# Fitting a nanobody to a DUF192 protein

A site that mixes charged side chains, nonpolar patches and exposed backbone poses a chemical problem: a binder must cover the greasy surface while replacing the hydrogen bonds that polar groups make with water. The target here is a DUF192 domain-containing protein from Alphaproteobacteria. All structures and binding outcomes below are computed predictions, with nothing measured experimentally.

Target sequence: MNAIFRKAGLALGLSLLAFSAVAQESEDLATIVSGDLRHEFTVEVVDTDETRSRGLMFVEELAPDAGMLFDFFEERPVAFWMQNTLIPLDMLFIKSDGEIARIHENAVPMDRTAIPSGEPVRFVLEIPGGRSAELGLEAGDTLEHPRVGTEAEAAVE

Starting nanobody: EVQLVESGGGVVQPGGSLRLSCAASGFTLSNYDMSWVRQAPGKGPEWVSYIFSGDDGKRYADSVKGRFTISRDNSKNTLYLQMNSLRPEDTALYYCAKPARVMLGGTVGLSSQGTLVTVSS

Numbering runs sequentially along each chain, without an antibody scheme. Mutations are always in the binder, and target residues are marked as such. Each mutant is built from and compared with the current lead, initially the starting nanobody.

## 1. What do histidine in place of Tyr32 and aspartate in place of Gly54 do?

They are predicted to strengthen binding, and this mutant becomes the current lead. Tyr32 only grazes target Asp49 and Glu50, whereas histidine rests against Glu50 and hydrogen-bonds to it. Gly54 has no steady partner, while the negatively charged aspartate forms a salt bridge with target Arg54. Either pairing could explain the gain.

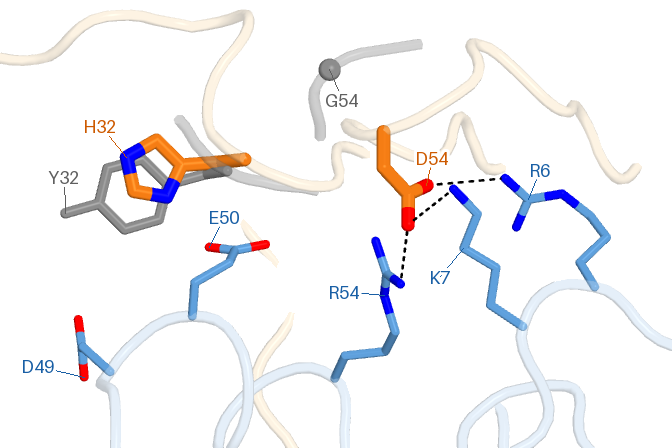
Histidine in place of Tyr32 and aspartate in place of Gly54 (old gray, new orange) appear with target Asp49, Glu50 and Arg54 (blue). The close-ups each come from a single predicted structure, whose polar contacts are dashed; a bond that most other predictions lack is treated as absent in the text.

## 2. How does the lead respond to tryptophan in place of Phe52 and lysine in place of Ala100?

The modelled interaction gets much weaker, with no reliable bound arrangement. In the lead, Phe52 lies against target Arg6, Arg54 and Phe58, and Ala100 makes backbone hydrogen bonds with target Trp81 and Gln83. Either larger replacement may crowd its neighbours.

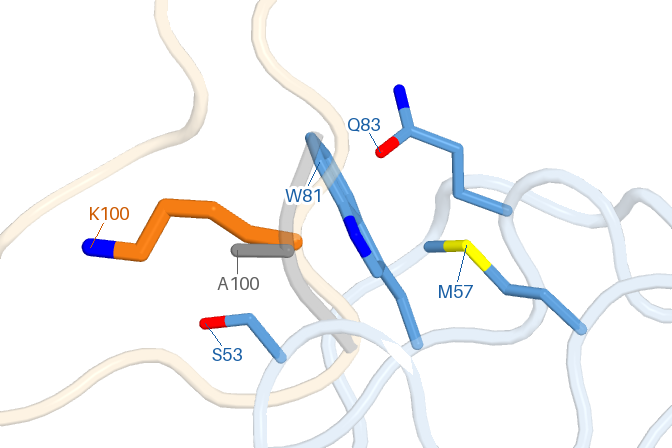
Lysine in place of Ala100 is shown with target Ser53, Met57, Trp81 and Gln83.

## 3. What about glutamate in place of Phe52 and threonine in place of Pro99?

This mutant is a far poorer predicted binder and cannot be placed with confidence. It gives up the aromatic ring at 52 and the proline resting on target Met57. Lost nonpolar packing or a looser loop could be responsible.

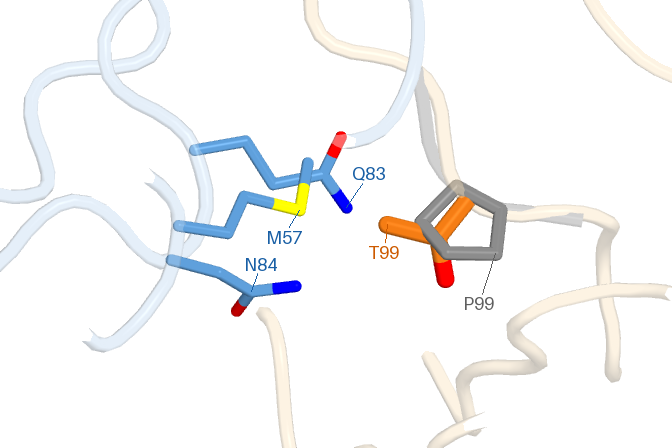
Threonine in place of Pro99 appears with target Met57, Gln83 and Asn84.

## 4. What follows from histidine in place of Asn31 and tyrosine in place of Arg101?

Predicted binding weakens sharply, leaving the docking uncertain. Asn31 only brushes target Glu50, but Arg101 is deeply engaged. It pairs backbone to backbone with target Ser53 and Trp81, lies against Ser53 and Met57, hydrogen-bonds to Thr85 and forms a salt bridge with Glu126. Neutral tyrosine cannot supply that bridge, making it the likelier cause.

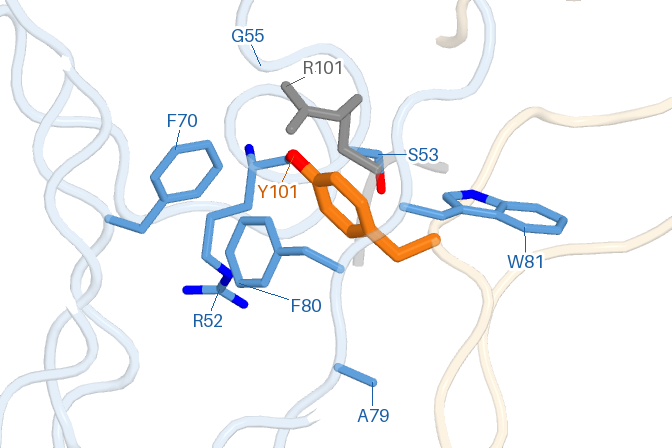
Tyrosine in place of Arg101 is overlaid on the lead's pose, with target Ser53, Phe80 and Trp81.

## 5. How do serine in place of Gly57 and aspartate in place of Met103 fare?

They are predicted to weaken binding greatly, and no dependable complex emerges. Gly57 has no lasting target contact. Met103 pairs with the backbone of target Ala79 and nestles against Ala79 and Ala114, a nonpolar setting that probably makes a carboxylate costly to bury.

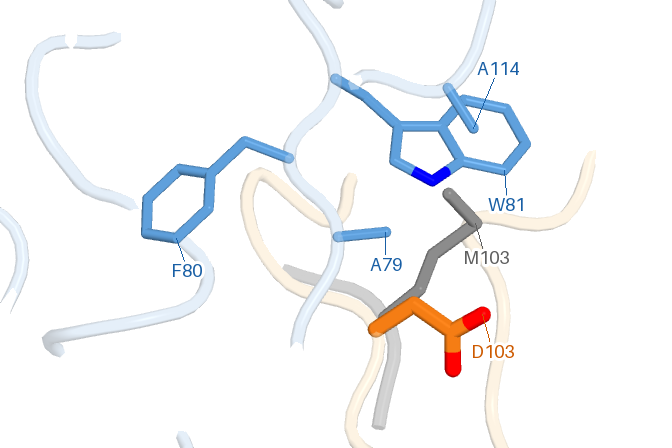
Aspartate in place of Met103 appears with target Ala79, Trp81 and Ala114.

## 6. What happens with histidine in place of Asn31 and serine in place of Ala100?

The modelled interaction gets much stronger, and both mutations are carried forward. Histidine, like asparagine, only skims target Glu50. Serine keeps the backbone hydrogen bonds to target Trp81 and Gln83, and adds packing and a hydrogen bond with target Ser53. Its small hydroxyl group plausibly explains the gain, though neither mutation is tested alone.

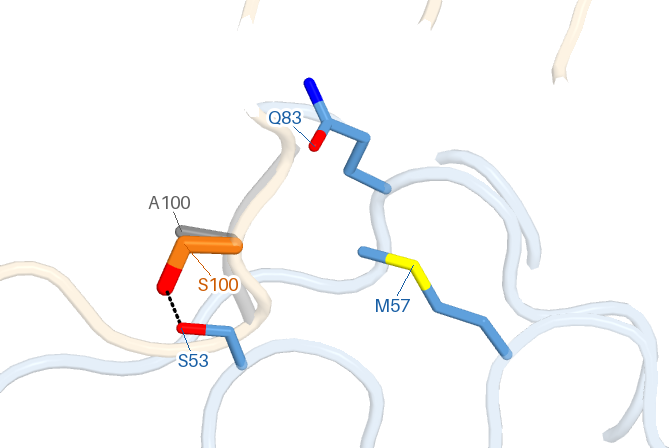
Serine in place of Ala100 is shown with target Ser53, Met57 and Gln83.

## 7. What do glutamate in place of Asp33 and methionine in place of Phe52 change?

The result is a much poorer predicted binder that sits differently on the target. Asp33 forms a salt bridge with target Arg54, but the longer glutamate engages target Gln83 and Arg112. Methionine loses the ring's packing against target Arg54 and Phe58, and binder His32 leaves target Glu50. Preserving charge and hydrophobicity seems insufficient to hold the original arrangement.

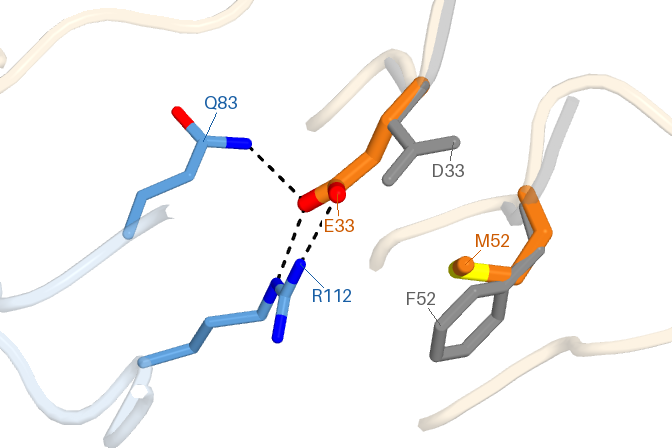
Glutamate in place of Asp33 and methionine in place of Phe52 appear with target Gln83 and Arg112, the old binder overlaid on the new pose.

## 8. What comes of leucine in place of Phe52 and glutamine in place of Asp54?

Binding is predicted to weaken greatly, with no trustworthy placement. Leucine lacks the flat ring that covers target Arg54 and Phe58, and glutamine lacks the charge that pairs with that arginine. Both mutations may therefore loosen the same patch.

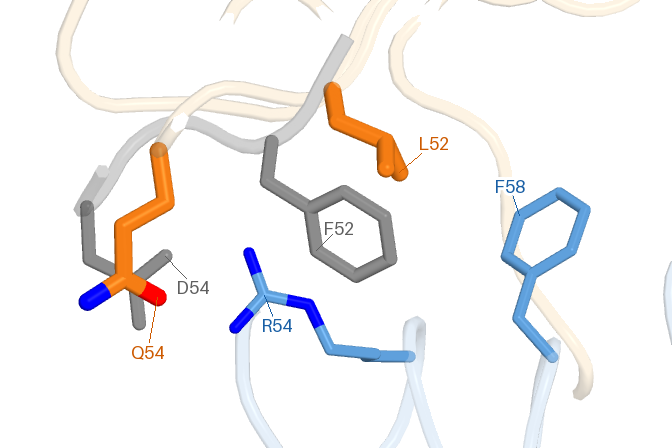
Leucine in place of Phe52 and glutamine in place of Asp54 appear with target Arg54 and Phe58.

## 9. How about tryptophan in place of Phe52 with methionine in place of Arg101?

The modelled interaction becomes far weaker and its geometry uncertain. Methionine resembles arginine's nonpolar stem but lacks the charged tip suited to target Thr85 and Glu126. Tryptophan may also fit poorly against target Arg54 and Phe58.

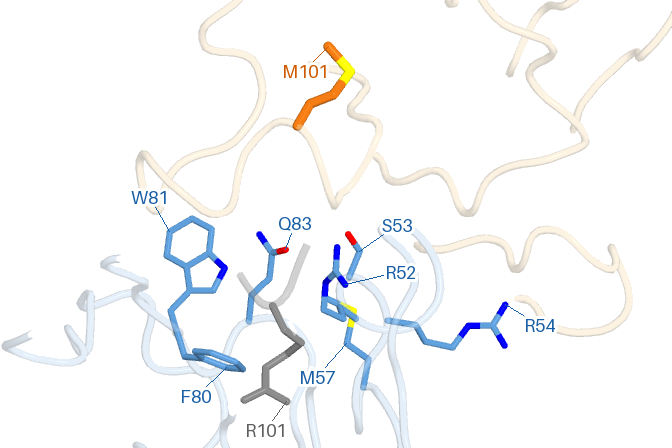
Methionine in place of Arg101 is overlaid on the lead's pose, with target Ser53, Met57 and Trp81.

## 10. What is the effect of tyrosine in place of His32 and isoleucine in place of Met103?

This mutant is a poorer predicted binder. Tyrosine still touches target Glu50 but loses the hydrogen bond. Isoleucine keeps methionine's contacts and adds target Phe80, while binder Leu104 gains target Pro77 and Ala79. The lost hydrogen bond may outweigh these additions, consistent with the first mutant.

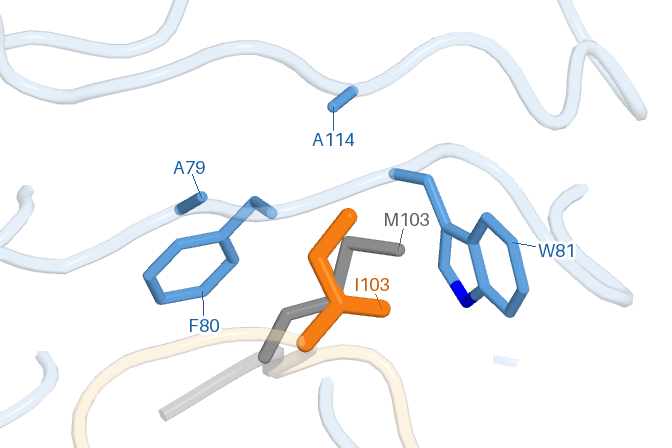
Isoleucine in place of Met103 appears with target Ala79, Phe80, Trp81 and Ala114.

## 11. Where do proline in place of Gly105 and asparagine in place of Thr107 leave the design?

It is a better predicted binder and becomes the current lead. Proline settles against target Pro77, where glycine has no stable contact, and may also stiffen the loop. Neither residue at 107 holds the target steadily. Elsewhere, binder Pro45 meets target Arg112, and binder Lys98 gains a salt bridge with target Asp49.

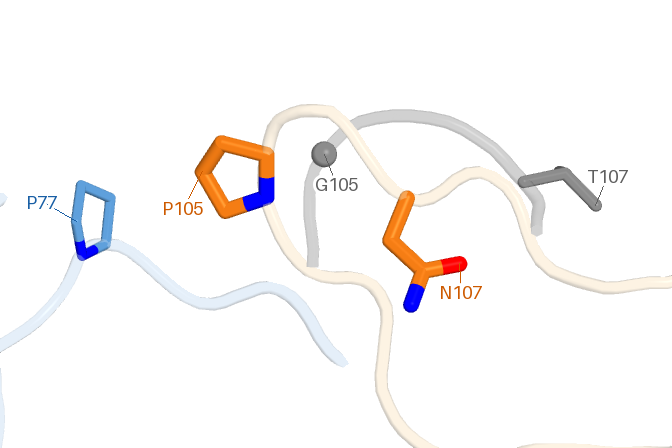
Proline in place of Gly105 and asparagine in place of Thr107 appear with target Pro77.

## 12. What results from tryptophan in place of Asp33 and leucine in place of Pro99?

The pair is predicted to weaken binding substantially. Tryptophan spreads over target Arg54, Met57 and Phe58 but forfeits the salt bridge to Arg54. Leucine keeps proline's contact with target Met57, while binder Trp47 loses target Phe58 and Asn84. Added bulk apparently cannot repay these losses.

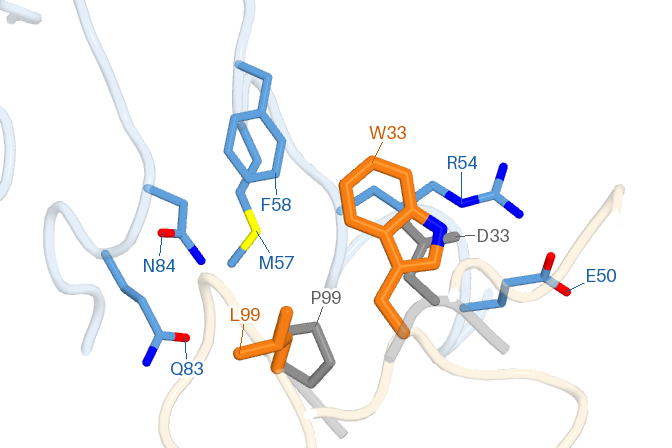
Tryptophan in place of Asp33 and leucine in place of Pro99 appear with target Arg54, Met57 and Phe58.

## 13. How do glutamate in place of Asp55 and phenylalanine in place of Arg101 perform?

The modelled interaction gets much weaker, without a credible docked structure. Asp55 has no regular target partner, so suspicion falls on phenylalanine, which cannot reproduce arginine's polar links to target Thr85 and Glu126.

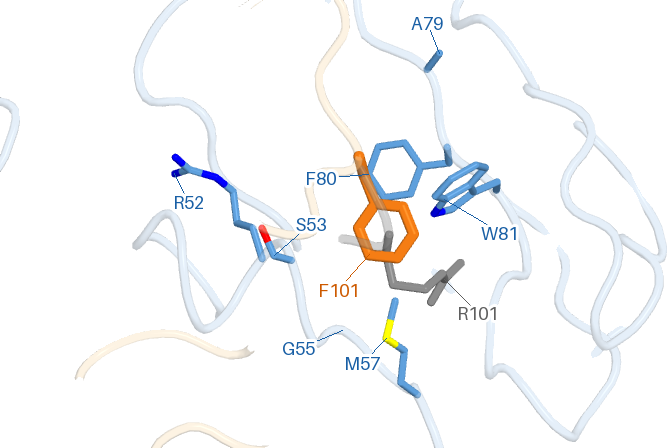
Phenylalanine in place of Arg101 is shown with target Ser53, Met57 and Trp81.

## 14. What do isoleucine in place of Phe52 and threonine in place of Arg59 bring?

They make a far poorer predicted binder. In the lead, both original residues press against target Phe58, and Phe52 also covers target Arg54. Isoleucine merely grazes that arginine, and threonine scarcely reaches Phe58. These shorter, branched side chains probably leave the patch underpacked.

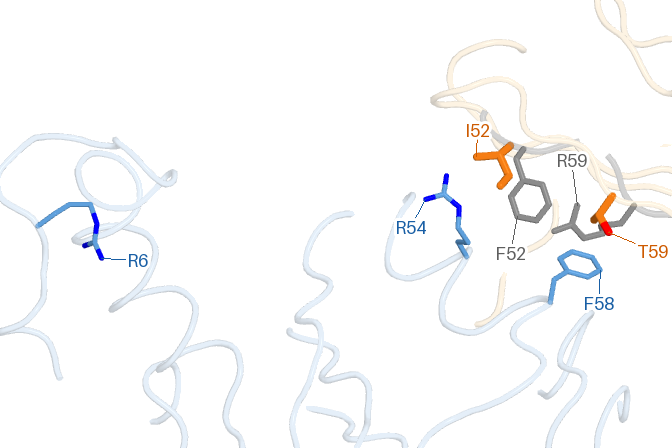
Isoleucine in place of Phe52 and threonine in place of Arg59 appear with target Arg54 and Phe58.

## 15. What happens with arginine in place of His32 and tryptophan in place of Arg101?

Predicted binding is much weaker, and the binder's position is unresolved. Arginine might complement target Glu50, histidine's partner, but no such contact can be confirmed. Tryptophan removes the charge facing target Glu126, a likely liability shared by every replacement tried at 101.

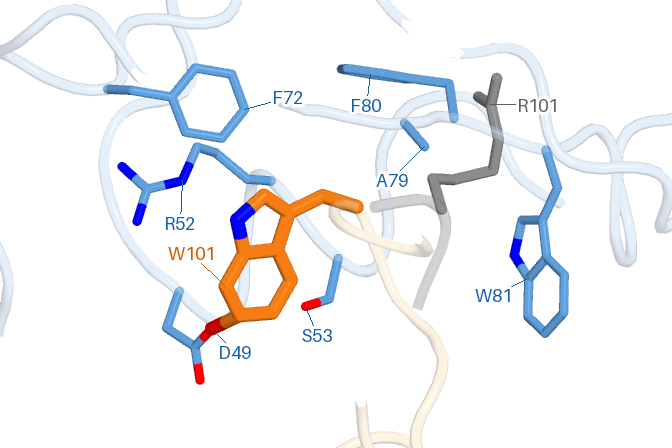
Tryptophan in place of Arg101 appears with target Ser53, Phe72 and Trp81.

## 16. How does the lead respond to leucine in place of Met103 and proline in place of Gly109?

The modelled interaction gets stronger, making this mutant the current lead. Leucine preserves the backbone pairing with target Ala79 and the packing against target Ala79, Trp81 and Ala114. Position 109 has no steady contact before or after. Binder Trp47 gains target Met110 and binder Ser100 picks up a backbone hydrogen bond to target Gln83, while binder Lys98 loses target Asp49. These mixed changes do not clearly explain the gain.

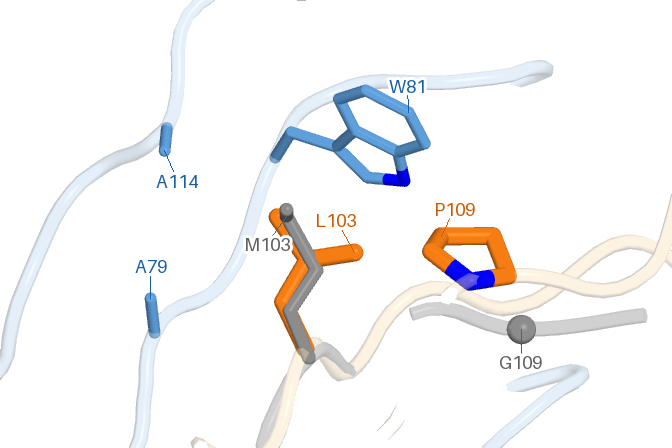
Leucine in place of Met103 and proline in place of Gly109 appear with target Ala79, Trp81 and Ala114.

## 17. What about arginine in place of Tyr50 and isoleucine in place of Leu104?

They are predicted to weaken binding severely, with no convincing bound structure. Tyr50 rests on target Met57, Phe58 and Asn84, a largely nonpolar surface that may suit a ring better than a charge. Isoleucine's different branching could also disturb leucine's fit against target Val78.

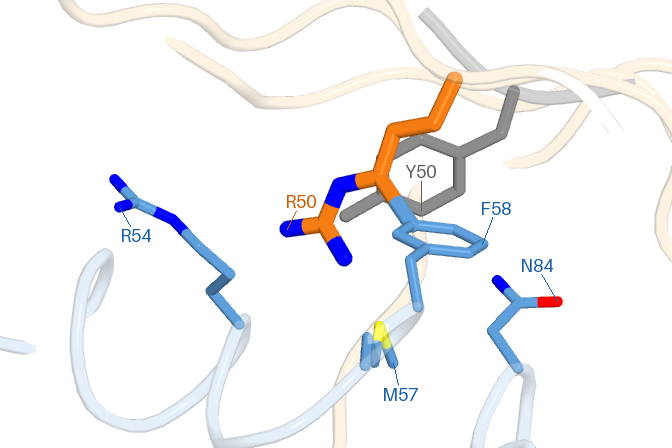
Arginine in place of Tyr50 is shown with target Met57, Phe58 and Asn84.

## 18. What follows from alanine in place of Lys98 and threonine in place of Val102?

This mutant is a much poorer predicted binder. Alanine loses a salt bridge to target Glu50. Valine sits among target Arg52, Phe70, Phe72 and Phe80, whereas the similarly shaped threonine retains only Phe72 and Phe80. Both the missing charge and a hydroxyl in an aromatic pocket could contribute.

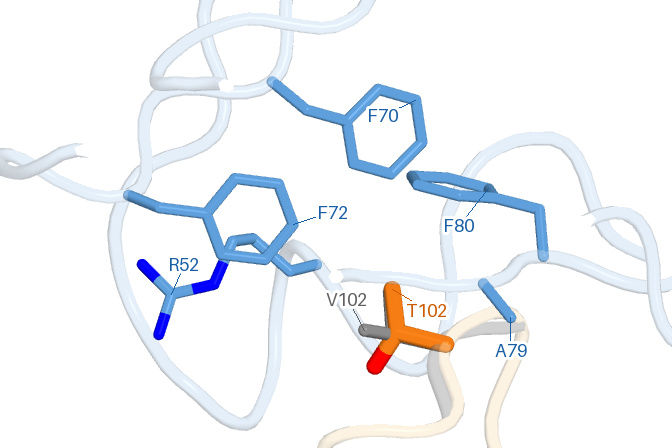
Threonine in place of Val102 appears with target Arg52, Phe70, Phe72 and Phe80.

## What this target wants from a binder

The best design is mutant 16, a far better predicted binder than the start. It carries His31, His32, Asp54, Ser100, Leu103, Pro105, Asn107 and Pro109, and its interface is modelled with confidence.

Final sequence: EVQLVESGGGVVQPGGSLRLSCAASGFTLSHHDMSWVRQAPGKGPEWVSYIFSDDDGKRYADSVKGRFTISRDNSKNTLYLQMNSLRPEDTALYYCAKPSRVLLPGNVPLSSQGTLVTVSS

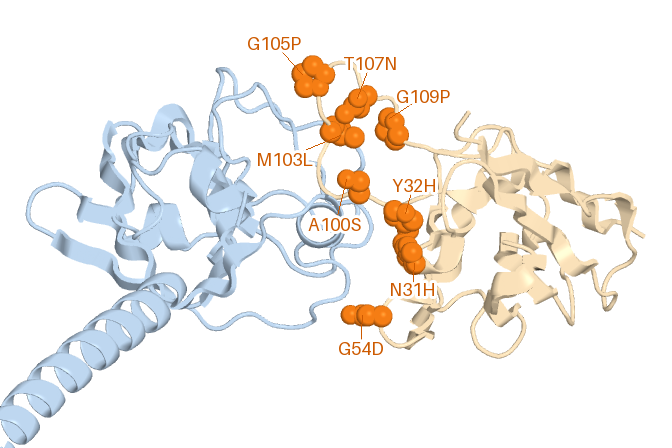
The final complex shows the target in pale blue and the binder in pale orange, with side chains changed from the start as orange spheres.

Because mutations come in pairs, individual preferences are inferences. In the binder's long loop, the predictions favor arginine at 101 for target Thr85 and Glu126, flanked by small, polar Ser100 and nonpolar Val102. They also favor nonpolar packing from Pro99, Leu103, Leu104 and Pro105.

Around the target's charged helix, the predictions favor binder His32 and Lys98 facing target Glu50, and binder Asp33 and Asp54 facing target Arg54. Aromatic Trp47, Tyr50 and Phe52, together with Arg59, cover the patch around target Phe58.

The predictions argue against replacing Arg101 or Phe52, adding bulk at 33, putting charge at 50, 100 or 103, or making 102 polar.